# Designing a minibinder for UPF0102 protein KDB62_08500

The target is UPF0102 protein KDB62_08500, from a Solirubrobacterales bacterium.

Target sequence: MTDPRRRTGRSAEQICARRLSRRGWQILARNWAIRAGELDLIARAGTTLVIVEVKSTHSGLRLGPTAPALAVGPDKQRRIRRLAAAWLATHGRKLAYRDVRFDVVGIRFDHDGEVASYEHLEDAF

Starting binder: MSKEFDIRARRKGDVVTIVITIGEDVFEVEIVLTDDPDARRSIARFVEEEVRRVLPDVDEATLEELRESLEETQYRYLGKRPFSPTIRHYRR

Every structure and effect described here comes from a computed prediction of the interface, and none is measured.

## Candidate 1

What happens with asparagine in place of Glu72 and glutamate in place of Arg76, in the binder's second helix? Glu72 touches target Pro68 and Ala69, while Arg76 hydrogen-bonds to target Leu70's backbone and lies against Leu121 and Ala124.

The pair is predicted to be strongly deleterious. No reliable complex emerges, perhaps because glutamate suits those nonpolar neighbours poorly.

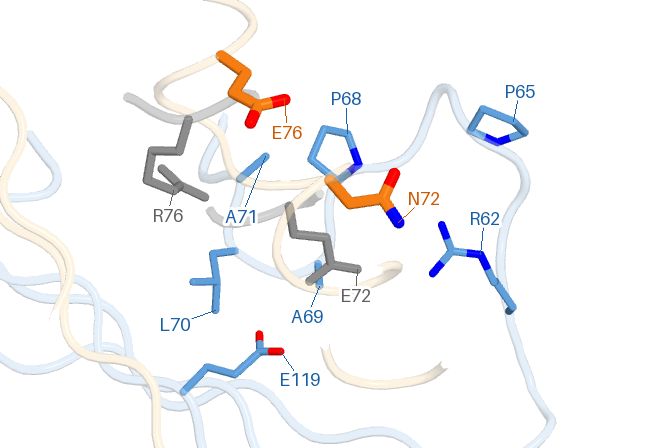
Binder Asn72 and Glu76 (orange) replace the old side chains (gray), shown with target Pro68, Leu70 and Glu119 (blue). These views use one predicted model apiece and draw its polar contacts as dashes; the text follows the consensus of the predictions, so the two can differ.

## Candidate 2

How does the binder fare with leucine in place of both Ala9 and Glu72? Ala9, in the first strand, shares backbone hydrogen bonds with target His120 and Glu122; Glu72 bonds to target Ala69's backbone.

The prediction is strongly deleterious, with no dependable placement. Leucine may crowd the paired strands, though either substitution could be responsible.

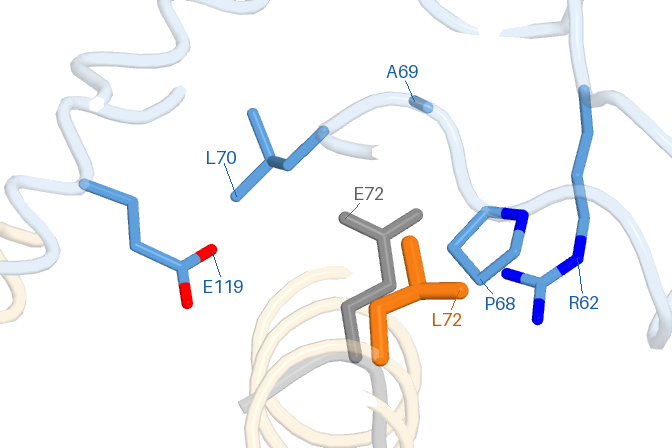
Binder Leu72, overlaid on the earlier pose, with target Pro68, Ala69 and Glu119.

## Candidate 3

What about valine in place of Ile7 and lysine in place of Glu72? Binder Ile7 pairs its backbone with target Tyr118 and His120, and Glu72 lies near the like charge of target Glu119.

These are predicted to be highly deleterious. Despite removing a possible repulsion, they leave the complex uncertain, so contacts offer no explanation.

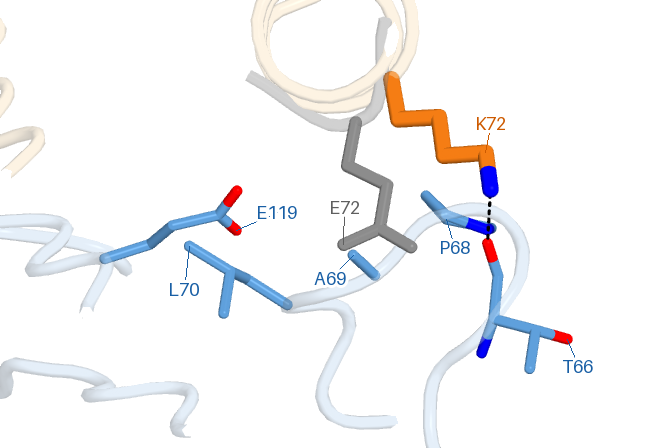
Binder Lys72 with target Pro68, Leu70 and Glu119.

## Candidate 4

What do tryptophan in place of Asp6 and tyrosine in place of Ile7 do to the binder's strand? The original side chains rest on target Tyr118 and Glu119, respectively.

A deleterious effect is predicted. The binder finds no clear position, possibly because adjacent large rings hinder strand pairing.

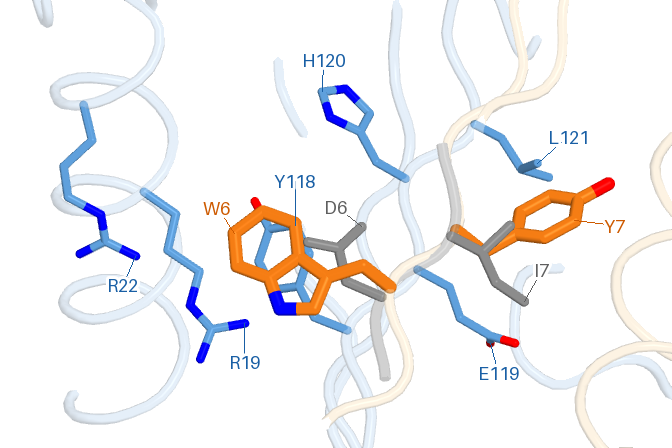
Binder Trp6 and Tyr7 with target Arg19, Tyr118 and Glu119.

## Candidate 5

What follows from leucine in place of Phe5 and methionine in place of Arg76? Binder Phe5 pairs with target Ala116 and Tyr118 and touches Ser117; Arg76 reaches target Leu70, Leu121 and Ala124.

The pair is predicted to be strongly beneficial and becomes the running best. Leu5 keeps the strand contacts, while Met76 trades a hydrogen bond for packing against target Leu70 and retains Leu121 and Ala124. An uncharged side chain plausibly suits this hydrophobic patch, although neither substitution is tested alone.

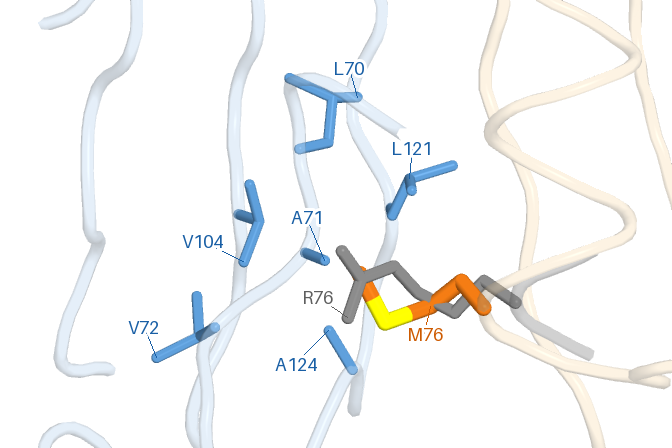
Binder Met76 with target Leu70, Leu121 and Ala124.

## Candidate 6

How does histidine in place of both Ile7 and Arg10 affect the binder's strand? Ile7 touches target Glu119, and Arg10 forms a salt bridge with target Glu122.

Against the running best, the predicted effect is strongly deleterious. His7 keeps its predecessor's contacts, but His10 meets target Glu122 without the salt bridge. Losing that attraction, or isoleucine's hydrophobic surface, may contribute.

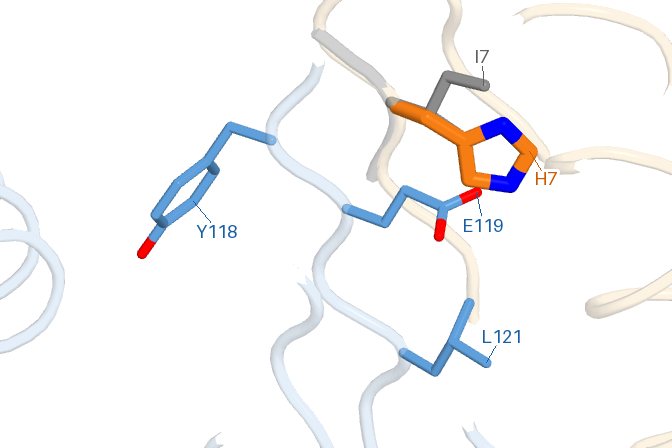
Binder His7 with target Tyr118, Glu119 and Leu121.

## Candidate 7

What if the binder has aspartate in place of Glu4 and glutamate in place of Arg8? Loop residue Glu4 makes a salt bridge with target Arg19, and strand residue Arg8 rests against target Arg23, a like charge.

This is predicted to be severely deleterious, and no convincing complex forms. The shorter aspartate might reach target Arg19 poorly.

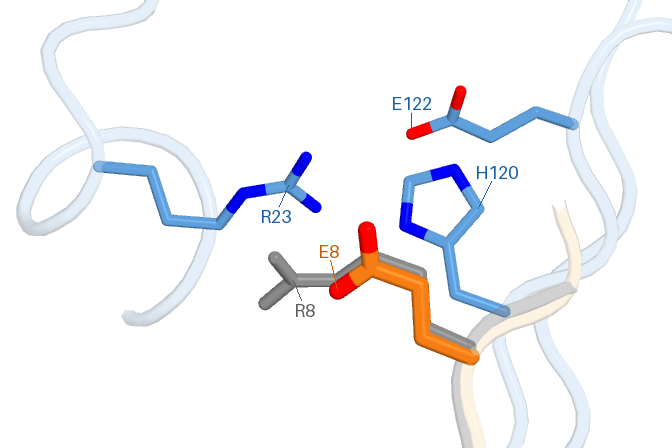
Binder Glu8, overlaid on the earlier pose, with target Arg23, His120 and Glu122.

## Candidate 8

What comes of tryptophan in place of both Asp6 and Glu65? Binder Asp6 only grazes target Arg19 and Tyr118, whereas Glu65, in the second helix, bonds with target Ser59 and Arg108.

The prediction is strongly deleterious. Placement becomes unreliable, perhaps because bulky rings disrupt polar contacts.

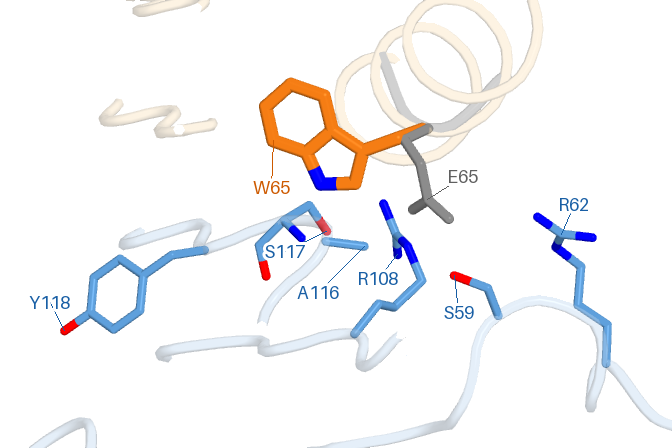
Binder Trp65, overlaid on the earlier pose, with target Ser59, Arg108 and Ser117.

## Candidate 9

How does aspartate in place of Glu4 combine with serine in place of Asp6? Binder Glu4 contacts target Arg19 and Val115, while Asp6 makes little contact.

Together they are predicted to be highly deleterious, leaving no trustworthy complex. Sharing Asp4 with candidate 7 suggests, without proving, that glutamate's length matters.

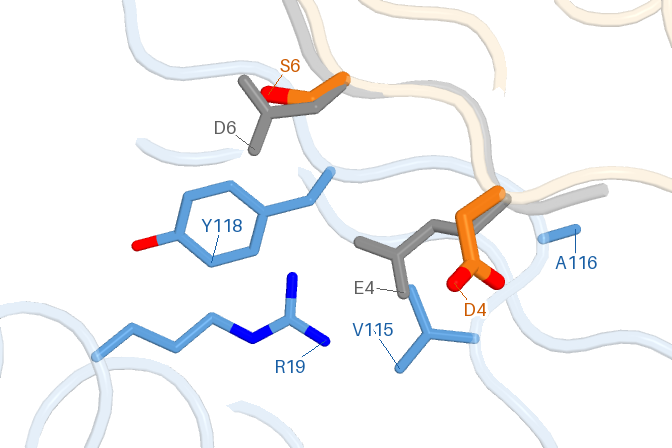
Binder Asp4 and Ser6, overlaid on the earlier pose, with target Arg19, Val115 and Tyr118.

## Candidate 10

What about arginine in place of Ala9 and glutamate in place of Tyr77? Binder Ala9 pairs with the target strand; helical Tyr77 leans on target Leu121 and hydrogen-bonds to Glu122's backbone.

A strongly deleterious effect is predicted, with no settled arrangement. Crowding at position 9 and loss of aromatic packing are both plausible causes.

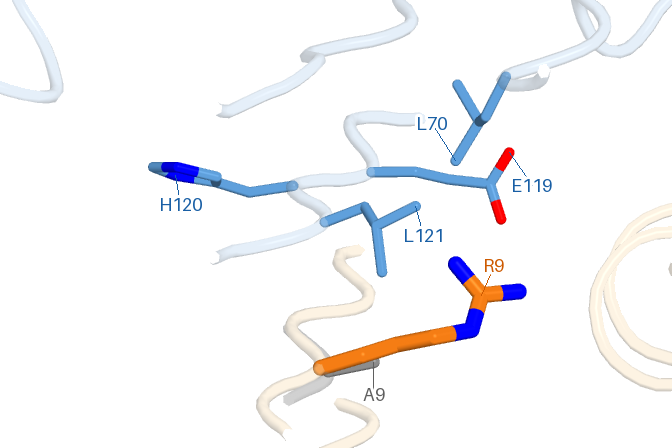
Binder Arg9 with target Leu70, His120 and Leu121.

## Candidate 11

How does the binder's strand respond to tyrosine in place of Asp6 and phenylalanine in place of Ala9? Asp6 brushes target Tyr118, and Ala9 bonds to target His120 and Glu122.

The response is predicted to be strongly deleterious, and the complex is poorly defined. Every enlargement of Ala9 fares badly, hinting at limited room, though each accompanies another substitution.

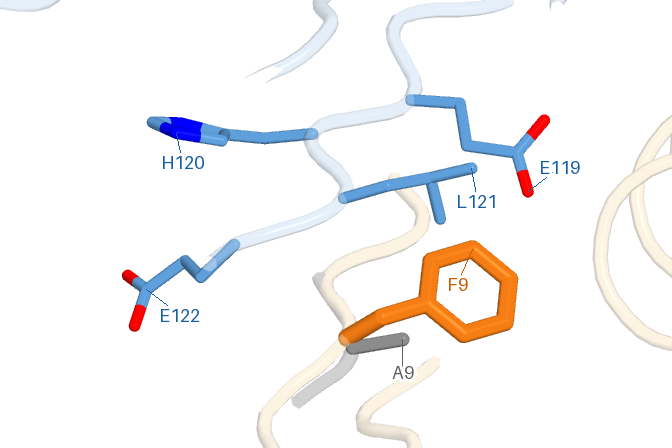
Binder Phe9, overlaid on the earlier pose, with target His120, Leu121 and Glu122.

## Candidate 12

What happens with tyrosine in place of Arg10 and arginine in place of Ser69? Binder Arg10 pairs its charge with target Glu122, while Ser69, in the helix, hydrogen-bonds to target Arg108.

The prediction is severely deleterious, without a credible placement. A lost salt bridge or repulsion from target Arg108 could explain it.

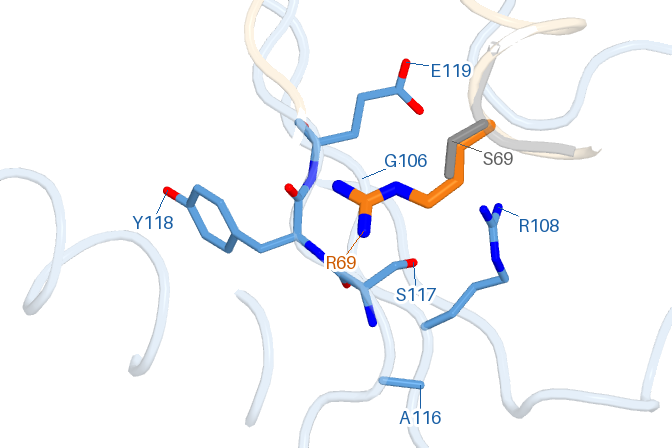
Binder Arg69, overlaid on the earlier pose, with target Arg108, Ser117 and Glu119.

## Candidate 13

What is the effect of serine in place of Leu5 and aspartate in place of Glu68? Binder Leu5 touches target Ser117, and helical Glu68 forms salt bridges with target Arg62 and Arg108.

The pair is predicted to be neutral and is not kept. Ser5 preserves the backbone bonds, while Asp68 retains the bridge to target Arg62. New contacts, including binder Glu72's bridge to target Arg108, may offset the losses.

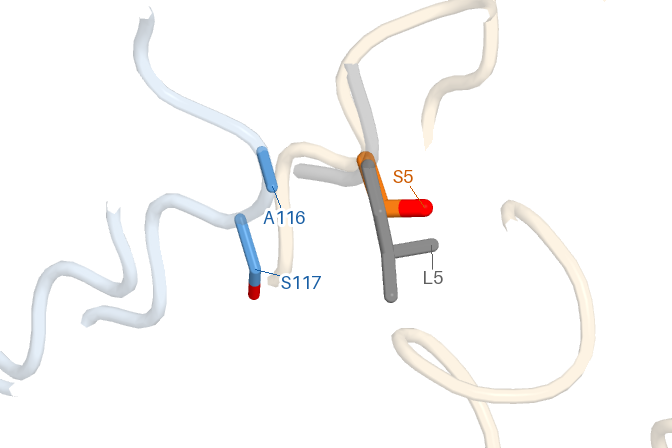
Binder Ser5 with target Ala116 and Ser117.

## Candidate 14

What do asparagine in place of Glu72 and arginine in place of Tyr75 do in the binder's helix? Glu72 contacts target loop residues Pro68, Ala69 and Leu70; Tyr75 rests on target Pro68 and Ala71.

They are predicted to be beneficial, and both enter the running best. Neither holds a steady target contact, but binder Glu65 and Ser69 gain hydrogen bonds to target Ser117 and Glu119, respectively. The benefit may be indirect, perhaps from removing negative charge near target Glu119.

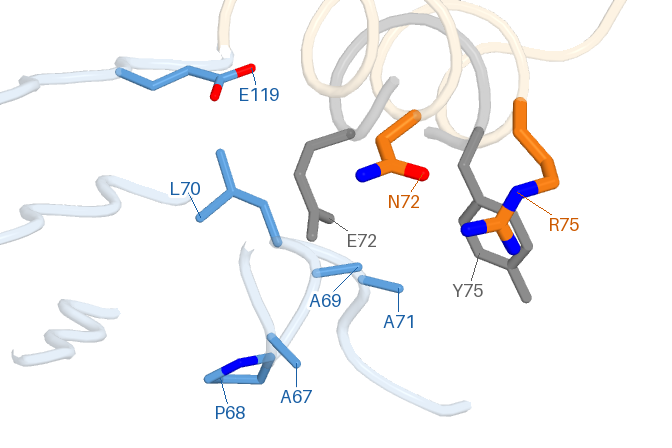
Binder Asn72 and Arg75 with target Pro68, Ala71 and Glu119.

## Candidate 15

How do valine in place of Ile7 and leucine in place of Arg8 fare? These binder strand positions touch target Glu119 and Arg23, respectively.

The predicted effect is neutral, so the running best stands. Val7 keeps the same contacts, and Leu8 meets target His120 and Glu122. Valine's apparent tolerance here points toward Lys72 as the difficulty in candidate 3, although the surrounding sequence differs.

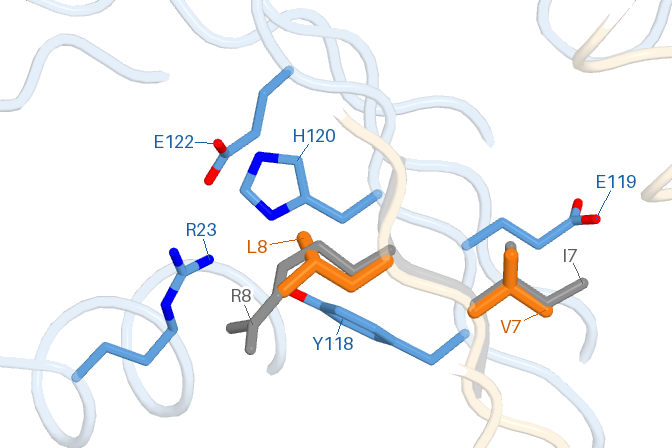
Binder Val7 and Leu8 with target Arg23, Glu119, His120 and Glu122.

## Candidate 16

What follows from asparagine in place of Glu65 and tyrosine in place of Arg75? Binder Glu65 forms a salt bridge with target Arg108 and a hydrogen bond with Ser117; Arg75 has no consistent partner.

This combination is predicted to be beneficial and is kept. Asn65 hydrogen-bonds to target Ser59 and touches Arg108, while the restored Tyr75 covers target Ala67, Pro68 and Ala71. Binder Asn72 gains hydrogen bonds to target Ala71 and Glu119, and binder Glu68 regains its bridge to target Arg108. Together these probably seat the helix better.

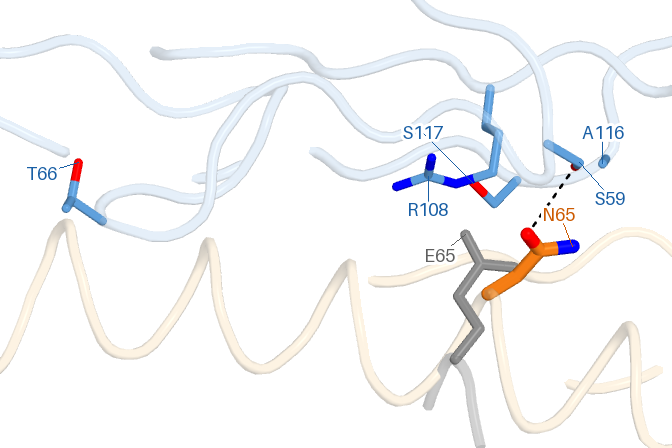
Binder Asn65 with target Ser59, Arg108 and Ser117.

## What the predictions favor

Candidate 16 is the best overall, with a predicted interface far better than the start's. It differs from the start by Leu5, Asn65, Asn72 and Met76.

Final binder: MSKELDIRARRKGDVVTIVITIGEDVFEVEIVLTDDPDARRSIARFVEEEVRRVLPDVDEATLENLRESLENTQYMYLGKRPFSPTIRHYRR

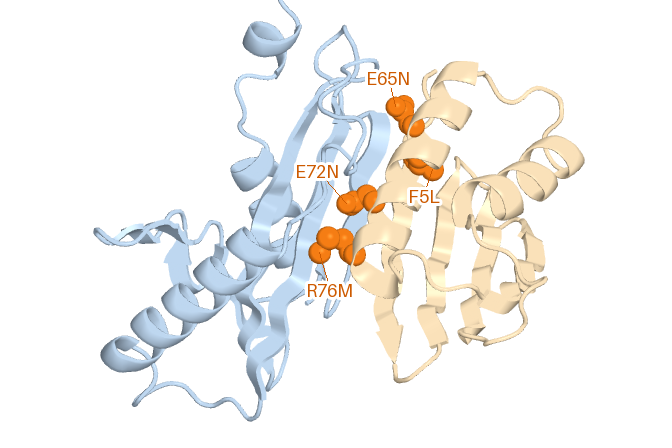
The final complex, with the target pale blue, the binder pale orange and side chains that differ from the start as orange spheres.

The predictions favor a binder strand whose positions 5, 7 and 9 pair their backbones with target Ala116 through Glu122. Position 5 appears tolerant, position 7 suits isoleucine or valine, and position 9 seems best kept small. Alongside, they favor Glu4 reaching target Arg19, and retaining Arg10.

On the binder's helix, they favor hydrophobic Met76 and aromatic Tyr77 against target Leu121, with Tyr75 over target Pro68. Uncharged polar Asn65, Asn72 and Thr73 supply hydrogen bonds, and acidic Glu68 complements target Arg108.

Because substitutions come in pairs, the cautions are tentative. The predictions discourage shortening binder Glu4, placing bulky side chains at positions 6, 9, 65 or 69, putting rings at 7 or 10, and introducing acids at 76 or 77.